Biochemist: Which surface of this bacterial thioesterase does the nanobody cover? Here are the sequences.

Target: MARIKIELPQEFDFSTEIPLRISDINYGGHLGHDSVVSLTHEARVRFLREYGYSELNIEGSALIVSDLVVVYRSEAFYGETVKIDIAVCDFNKYGCDLVYRITDKETQREIARVKTGIVFFDYATKKVVNVPEKFKSLFASKDEYKITIV

Starting nanobody: EVQLVESGGGLVQPGGSLRLSCAASGRTSGLSVMAWFRQAPGQEREFVAGIFLLAGIPLYADSVRGRFTNSRDNSKNTLYLQMNSLRAEDTAVYYCAALGARSGGEFEEAEDYDYWGQGTLVTVSS

The two are predicted to dock like this:
């Protein structure tokens, strides 16, 4: 199996805090792996709302998640609050990456790193479209971000 | 690794149809896109069609949109390309390719793809 490394950018564009709920916890008493993906999704929606956007409307285009990488670092437990930092990275013609750092709010323990590939899409024409220029203009380049398949 | 094997190429008259198949085997988890590229003599490989594997969203170059249709057999890890209304300009070697996780939106450039099949020749001629 290929191993994937996510090297985080030094700066993030958005942060949010999410208290873990009992529904996030698996039977073994830890944050479930699928719950990491769900928390990532919640954070992404909050991030988009900060800019007046939704997954169906970013300057008139929809957002599609083209791929997903999760690197698990440590477990998390009921009663903890996670901090999720998001950075927009690696723009190209049709998309970019969203990169997420998930930490425990109290201890700063790193729980996971996540990357979602983002592609802009028009559901009416069923076409991939260019990244909206206004969206791209909101975020600084993050040269230190890197995703590697080893 | 990942192995890709194409089949279904052949000779067909203008206006005709062919169906290409690409069977994927090996470590296929973690792939982002499976795609078809084609290469005519003297030309570079060009993107034809593909699919985002996670989202299930088909992708088409404008030159084939409306004429070619992707589909996937969920049980056989096989990508199909139904090519209808074929034209002389569609004559090429068609390659199946697969892309691992990478920067979002990267699917059109052949040099970015990690795995390639051997190709299957499609000739559209009277």
């Amino acid at each position: 199996m290929a191993r994937i490394k996510i090297e985080l950018p030094q700066e993030f564009d958005f942060s949010t805090e999410i208290p873990l709920r009992i529904s996030d916890i698996n039977y073994g008493g830890h944050l479930g792996h699928d719950s990491v993906v769900s928390l990532t999704h919640e954070a992404r929606v909050r991030f988009l709302r900060e800019y007046g956007y939704s997954e169906l409307n970013i300057e008139g285009s929809a957002l599609i998640v083209s791929d997903l990488v999760v690197v698990y670092r440590s477990e998390a437990f009921y009663g903890e609050t996670v901090k999720i930092d998001i950075a927009v990275c690696d723009f190209n013609k049709y998309g970019c990456d969203l990169v997420y750092r998930i930490t425990d709010k109290e201890t700063q323990r790193e729980i996971a790193r996540v990357k979602t590939g983002i592609v802009f899409f028009d559901y009416a024409t069923k076409k991939v479209v260019n990244v909206p220029e206004k969206f791209k203009s909101l975020f600084a380049s993050k040269d230190e971000y890197k995703i590697t398949i080893v | 690794e990942v192995q890709l094997v194409e089949s279904g190429g052949g000779l067909v008259q203008p206006g005709g149809s062919l169906r290409l198949s690409c069977a994927a085997s090996g470590r296929t988890s973690g792939l982002s896109v499976m795609a078809w590229f084609r290469q005519a003599p003297g030309q570079e490989r060009e993107f034809v069609a593909g699919i985002f594997l996670l989202a299930g969203i088909p992708l088409y170059a404008d030159s084939v949109r409306g004429r070619f249709t992707n589909s996937r057999d969920n049980s056989k890890n096989t990508l199909y390309l139904q090519m209808n209304s074929l034209r002389a300009e569609d004559t090429a070697v068609y390659y199946c390719a697969a892309l691992g996780a990478r920067s979002g939106g990267e699917f059109e450039e052949a040099e970015d793809y990690d795995y390639w099949g051997q190709g299957t020749l499609v000739t559209v001629s009277s």

Structural biologist: It covers several strands and neighboring loops, where hydrophobic side chains lie among polar ones. Every structure and binding outcome here comes from prediction, not measurement. Numbering runs sequentially along each chain, without an antibody scheme. Each trial alters the baseline, meaning the best nanobody so far.

Biochemist: What does R27K/S32V/S103T do?

Structural biologist: In CDR1, Arg27 rests on target Met1 and Ser32 hydrogen-bonds to target Asp67. In CDR3, Ser103 bonds to target Asn92 and the Asp90 backbone. Computed binding goes down sharply, and the variant cannot be placed reliably. Valine cannot make serine's side-chain hydrogen bond, which may contribute.

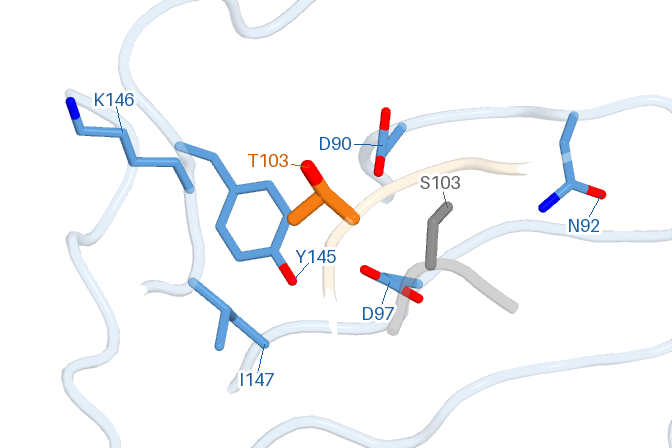
S103T near target Asp90 and Asn92, with the old side chain gray, the new one orange and target residues blue. Here and below, any dashes link polar atoms that lie close in one sampled model; the text follows the consensus of the predictions, so the two can differ.

Biochemist: And A55I/S103H/F107W?

Structural biologist: Besides Ser103, this changes CDR2's Ala55, which grazes target Ile64 and Val65, and CDR3's Phe107, which lies against target Tyr94 and Val128. It underperforms in silico. Ile55 meets target Ile64 and Trp107 adds target Val119, but His103 has no stable partner. The lost hydrogen bonds may outweigh the extra packing.

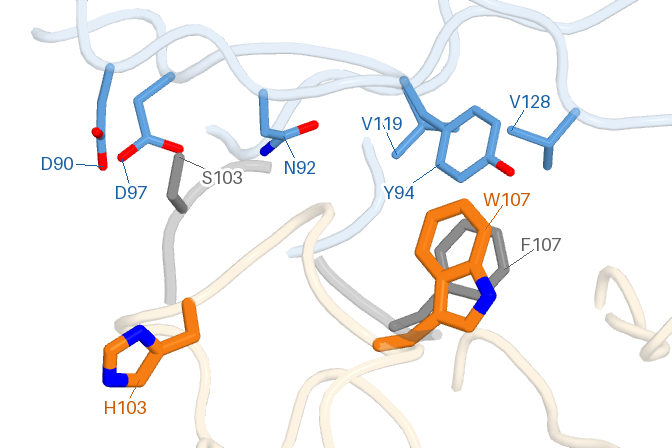
S103H/F107W near target Asn92, Tyr94 and Val128.

Biochemist: What about L54M/S103K?

Structural biologist: Ser103 is replaced along with CDR2's Leu54, which covers target Val65, Ser66 and Asp67. Predicted binding is weaker. Met54 adds target Leu68, while Lys103 reaches target Asp90, Tyr145 and Ile147, trading serine's hydrogen bonds for one to the Tyr145 backbone. Longer reach apparently does not ensure a better fit.

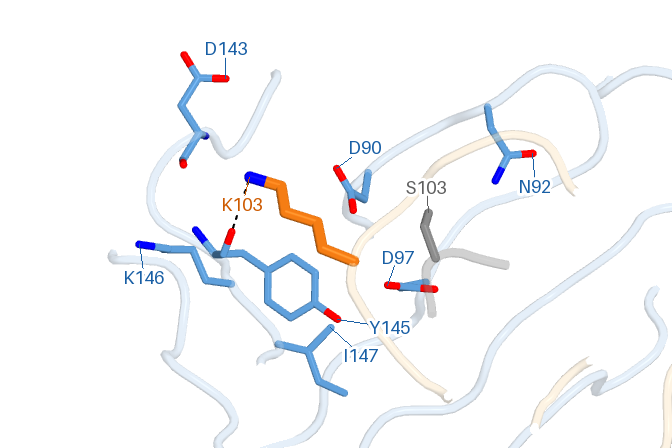
S103K near target Asp90, Tyr145 and Ile147.

Biochemist: How does S32Y/R102Q fare?

Structural biologist: Ser32 bonds to target Asp67, and CDR3's Arg102 makes a backbone hydrogen bond with target Lys115. The variant is far inferior by the score, with no dependable binding geometry. Tyrosine may be too bulky beside Asp67, though neither substitution is tested alone.

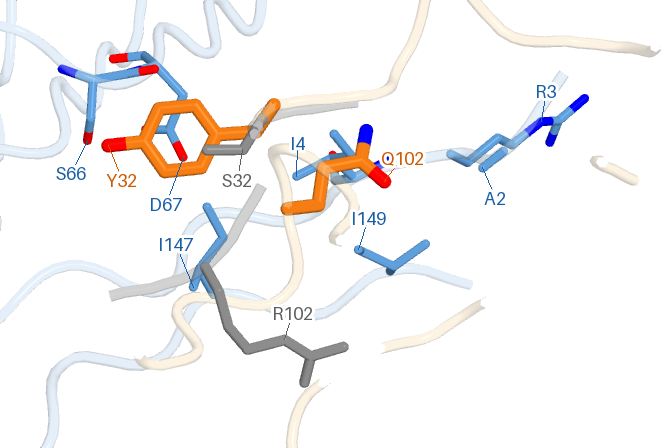
S32Y/R102Q laid onto the baseline pose, near target Ile4 and Asp67.

Biochemist: What happens with R102T/E106D?

Structural biologist: Arg102 has that backbone bond, while Glu106, also in CDR3, only brushes target Asn92. The modelled interaction gets stronger, and this becomes the baseline. The nanobody shifts: Thr102 settles against target Ile4 and Ile147, Asp106 meets target Tyr94, and binder Ala101 takes over the Lys115 bond. Shorter side chains plausibly let the loop sit closer, with threonine's methyl group suiting the isoleucines.

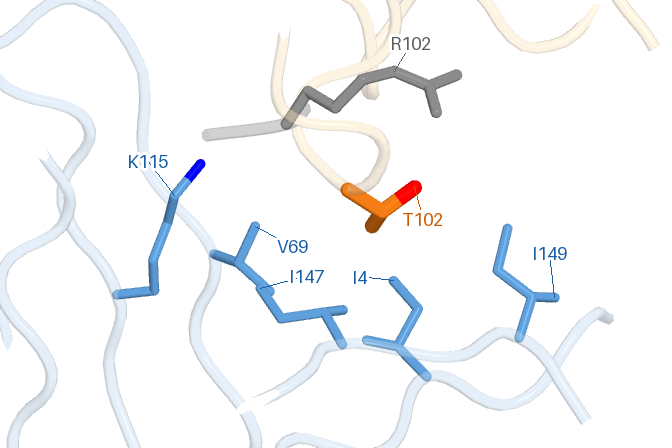
R102T near target Ile4, Lys115 and Ile147.

Biochemist: And F52L/L54N?

Structural biologist: CDR2's Phe52 presses on target Ser66 and Val119, beside Leu54 on the strand. Predicted binding is much weaker, and no convincing pose emerges. Removing an aromatic ring and making its neighbor polar probably undermines the hydrophobic packing.

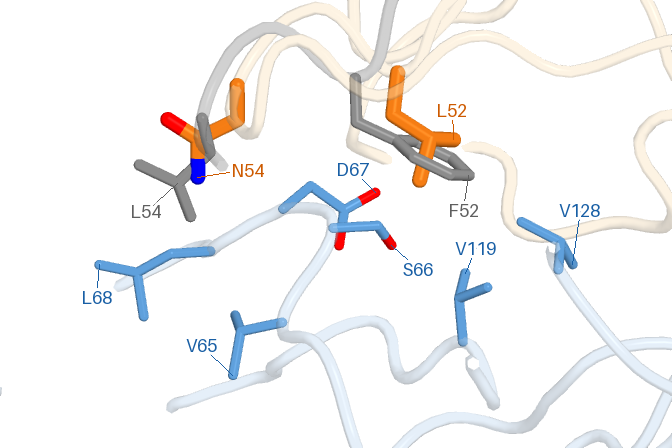
F52L/L54N near target Val65, Ser66 and Val119.

Biochemist: What does L54M/A55S/F107Y give?

Structural biologist: Leu54 covers the target strand, Ala55 skims it, and Phe107 contacts target Tyr94 and Val128. The variant underperforms heavily in silico. Those contacts all persist, and Met54 again adds target Leu68, so the contacts do not explain the drop.

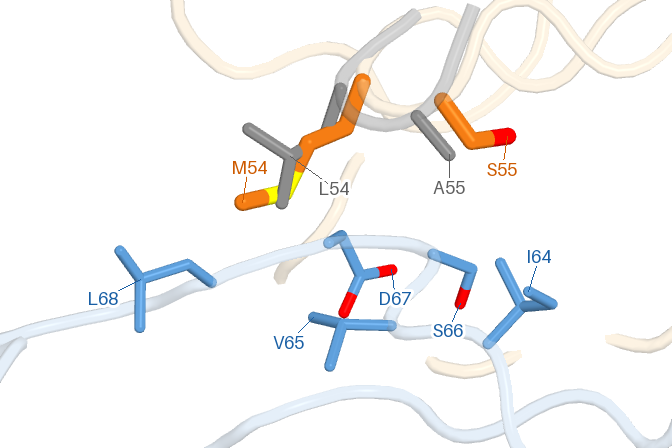
L54M/A55S along target Ile64 to Leu68.

Biochemist: How about S29F/L99M/G100L?

Structural biologist: Ser29 in CDR1 and Leu99 and Gly100 in CDR3 have no lasting target contacts. Computed binding goes up, and all three substitutions are kept. Leu100 just reaches target Ile149, binder Thr102 gains target Val69, and Phe29 and Met99 remain unengaged. Replacing a flexible glycine might steady CDR3, but that effect is not isolated.

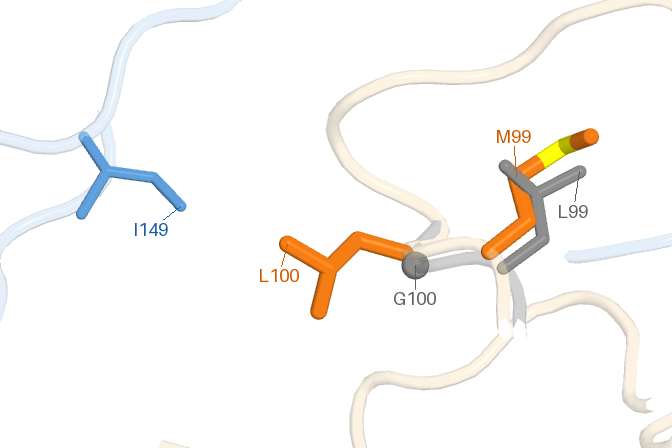
L99M/G100L with target Ile149.

Biochemist: And F52E/L54F/G105E?

Structural biologist: Phe52 touches target Ser66 and Val119, Leu54 touches target Ser66 and Asp67, and CDR3's Gly105 has a backbone bond with target Asn92. The modelled interaction gets far weaker, leaving the placement uncertain. Putting a charge where phenylalanine packs is a likely cost.

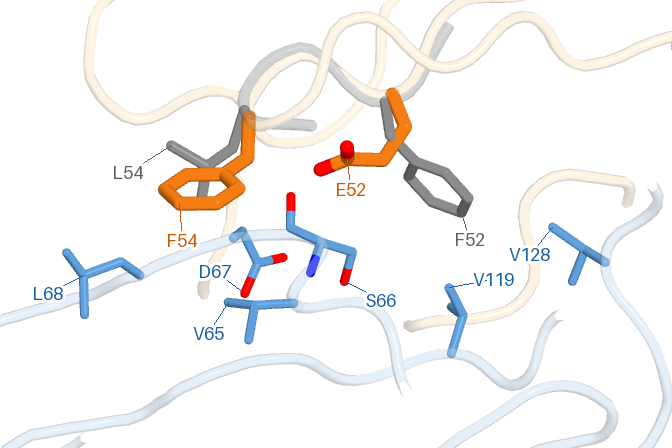
F52E/L54F laid onto the baseline pose, near target Ser66, Asp67 and Val119.

Biochemist: What comes of F107Y/E108D/D112N?

Structural biologist: All lie in CDR3. Phe107 sits against target Tyr94 and Val128. Glu108 leans on and hydrogen-bonds to that tyrosine and forms a salt bridge with target Lys93, while Asp112 has no regular partner. This outperforms the baseline in silico and replaces it.

Tyr107 and Asp108 preserve those contacts except the salt bridge, and Asn112 stays free. Binder Asp106 gains a bond to the Lys93 backbone and Phe52 reaches target Val128, although Gly105 loses its bond and Thr102 leaves target Val69. The benefit may come from reseating CDR3 around Tyr94.

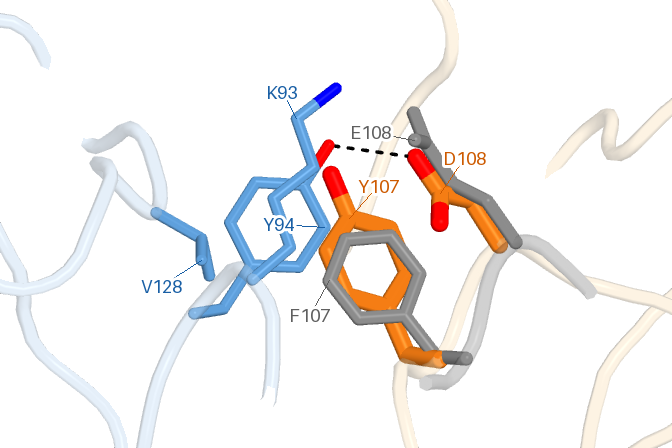
F107Y/E108D near target Lys93, Tyr94 and Val128.

Biochemist: What about G105K/D106E/Y107F?

Structural biologist: Gly105 now grazes target Asn92. Asp106 lies along target Asn92, Lys93 and Tyr94, bonding to the backbone of the latter two, and Tyr107 touches target Tyr94 and Val128. Computed binding is about level, so the baseline stays. Lys105 hardly engages, Glu106 keeps the packing and the Lys93 bond, and Phe107 packs like tyrosine.

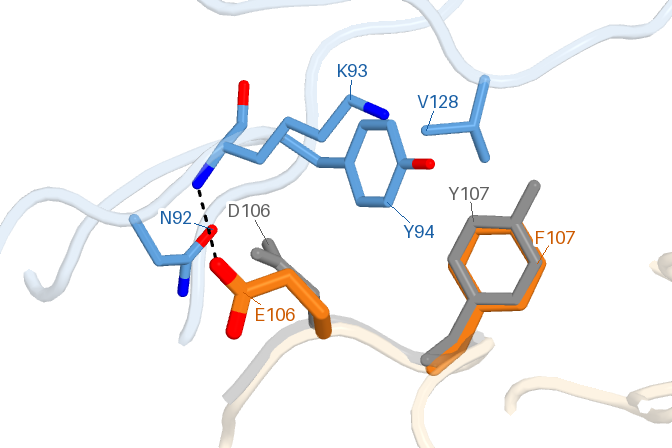
D106E/Y107F near target Asn92, Lys93 and Tyr94.

Biochemist: And D106E/Y107F alone?

Structural biologist: Asp106 and Tyr107 start from the same contacts. Predicted binding is again essentially unchanged, and the baseline stands. The new residues behave as in the previous trial, suggesting that Lys105 matters little and that the binder tyrosine's hydroxyl is dispensable here.

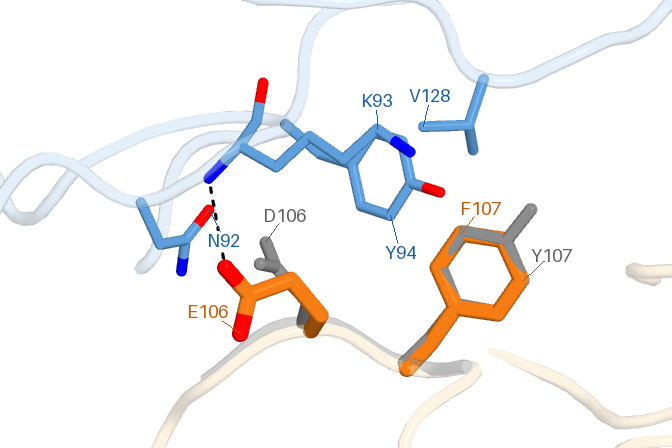
D106E/Y107F with target Lys93, Tyr94 and Val128.

Biochemist: How does S32Q/G105H/D106Q do?

Structural biologist: Ser32 bonds to target Asp67, Gly105 skims target Asn92, and Asp106 holds the target loop's backbone. The variant is inferior by the score. Gln32 bonds to target Ser66 and Asp67, and His105 to target Cys96 and Asp97. However, Gln106 loses both backbone bonds and binder Thr102 leaves target Ile4. The new contacts may displace more useful ones.

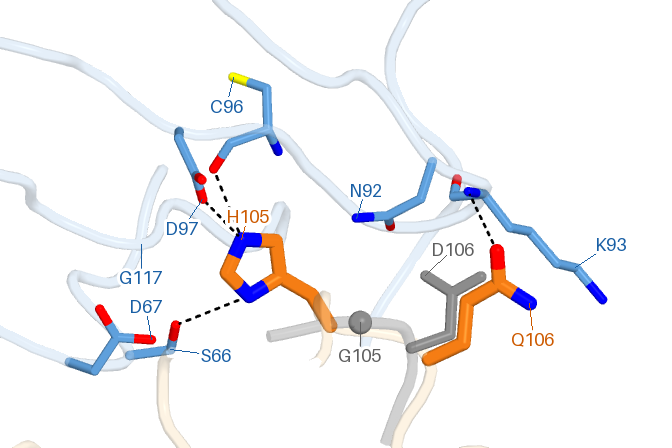
G105H/D106Q near target Asn92, Lys93, Cys96 and Asp97.

Biochemist: And T102V/G105P/D106E?

Structural biologist: Thr102 nestles against target Ile4, Ile147 and Ile149, with Gly105 and Asp106 as before. Computed binding goes down. Val102 keeps the isoleucines and Pro105 meets target Asn92 and Val119, but Glu106 loses target Tyr94 and binder Ser32 loses its bond to target Asp67. Since Glu106 is tolerated earlier, proline's rigidity is a reasonable suspect, though valine is not cleared.

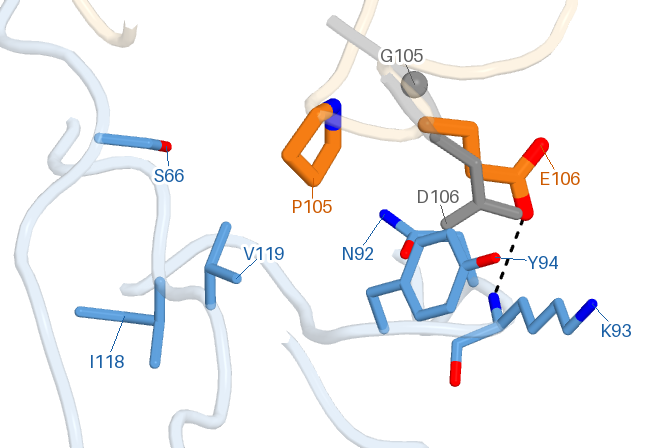
G105P/D106E near target Asn92, Tyr94 and Val119.

Biochemist: What does L54F/A55M/G105L do?

Structural biologist: Leu54 spans target Val65 to Asp67, while Ala55 and Gly105 make only glancing contact. The modelled interaction gets weaker. Phe54 swaps target Ser66 for Leu68, Met55 covers target Ile64 and Val65, and Leu105 reaches target Asn92, Gly95, Cys96 and Val119. Binder Ser32 loses its hydrogen bond and Phe52 leaves target Val128, so the added bulk may disturb the fit.

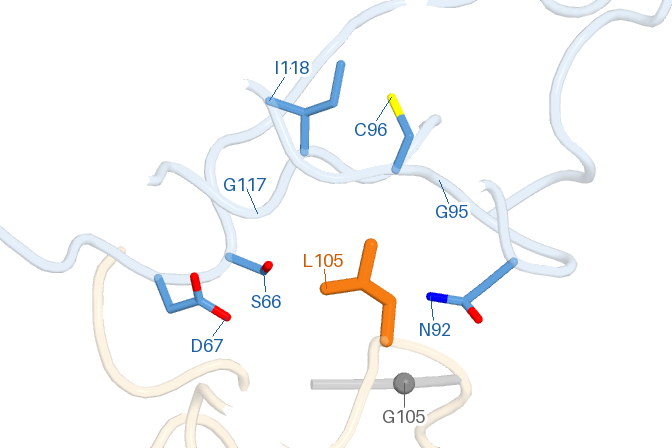
G105L near target Asn92, Gly95 and Cys96.

Biochemist: Which design is best overall?

Structural biologist: The one carrying S29F/L99M/G100L/R102T/E106D/F107Y/E108D/D112N, whose predicted binding is far stronger than the starting nanobody's.

Its sequence is: EVQLVESGGGLVQPGGSLRLSCAASGRTFGLSVMAWFRQAPGQEREFVAGIFLLAGIPLYADSVRGRFTNSRDNSKNTLYLQMNSLRAEDTAVYYCAAMLATSGGDYDEAENYDYWGQGTLVTVSS

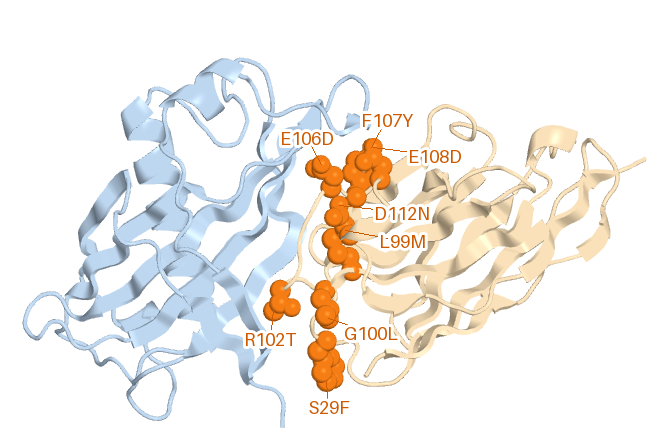
The final complex, with the target pale blue, the binder pale orange and side chains that differ from the start as orange spheres.

Biochemist: So what does this target want from a binder?

Structural biologist: The predictions favor hydrophobic CDR2 residues over the strands: Phe52 on target Ser66, Val119 and Val128, Leu54 along target Val65 to Asp67, and Ile57 on target Ile64 and Phe121. Small, polar Ser32 bonds to target Asp67, and framework Asp62 pairs with target Lys127, though binder positions 57 and 62 are never varied.

In CDR3 they favor compact Thr102 against the target's isoleucines, an aromatic ring at 107, either tyrosine or phenylalanine, and acidic residues at 106 and 108 around target Tyr94.

They disfavor combinations that replace binder Ser32, Phe52, Leu54 or Ser103, enlarge Ala55, or press a side chain at 105 into the target. Because the substitutions come in groups, these preferences remain inferences, and extra contacts alone are a poor guide to predicted binding.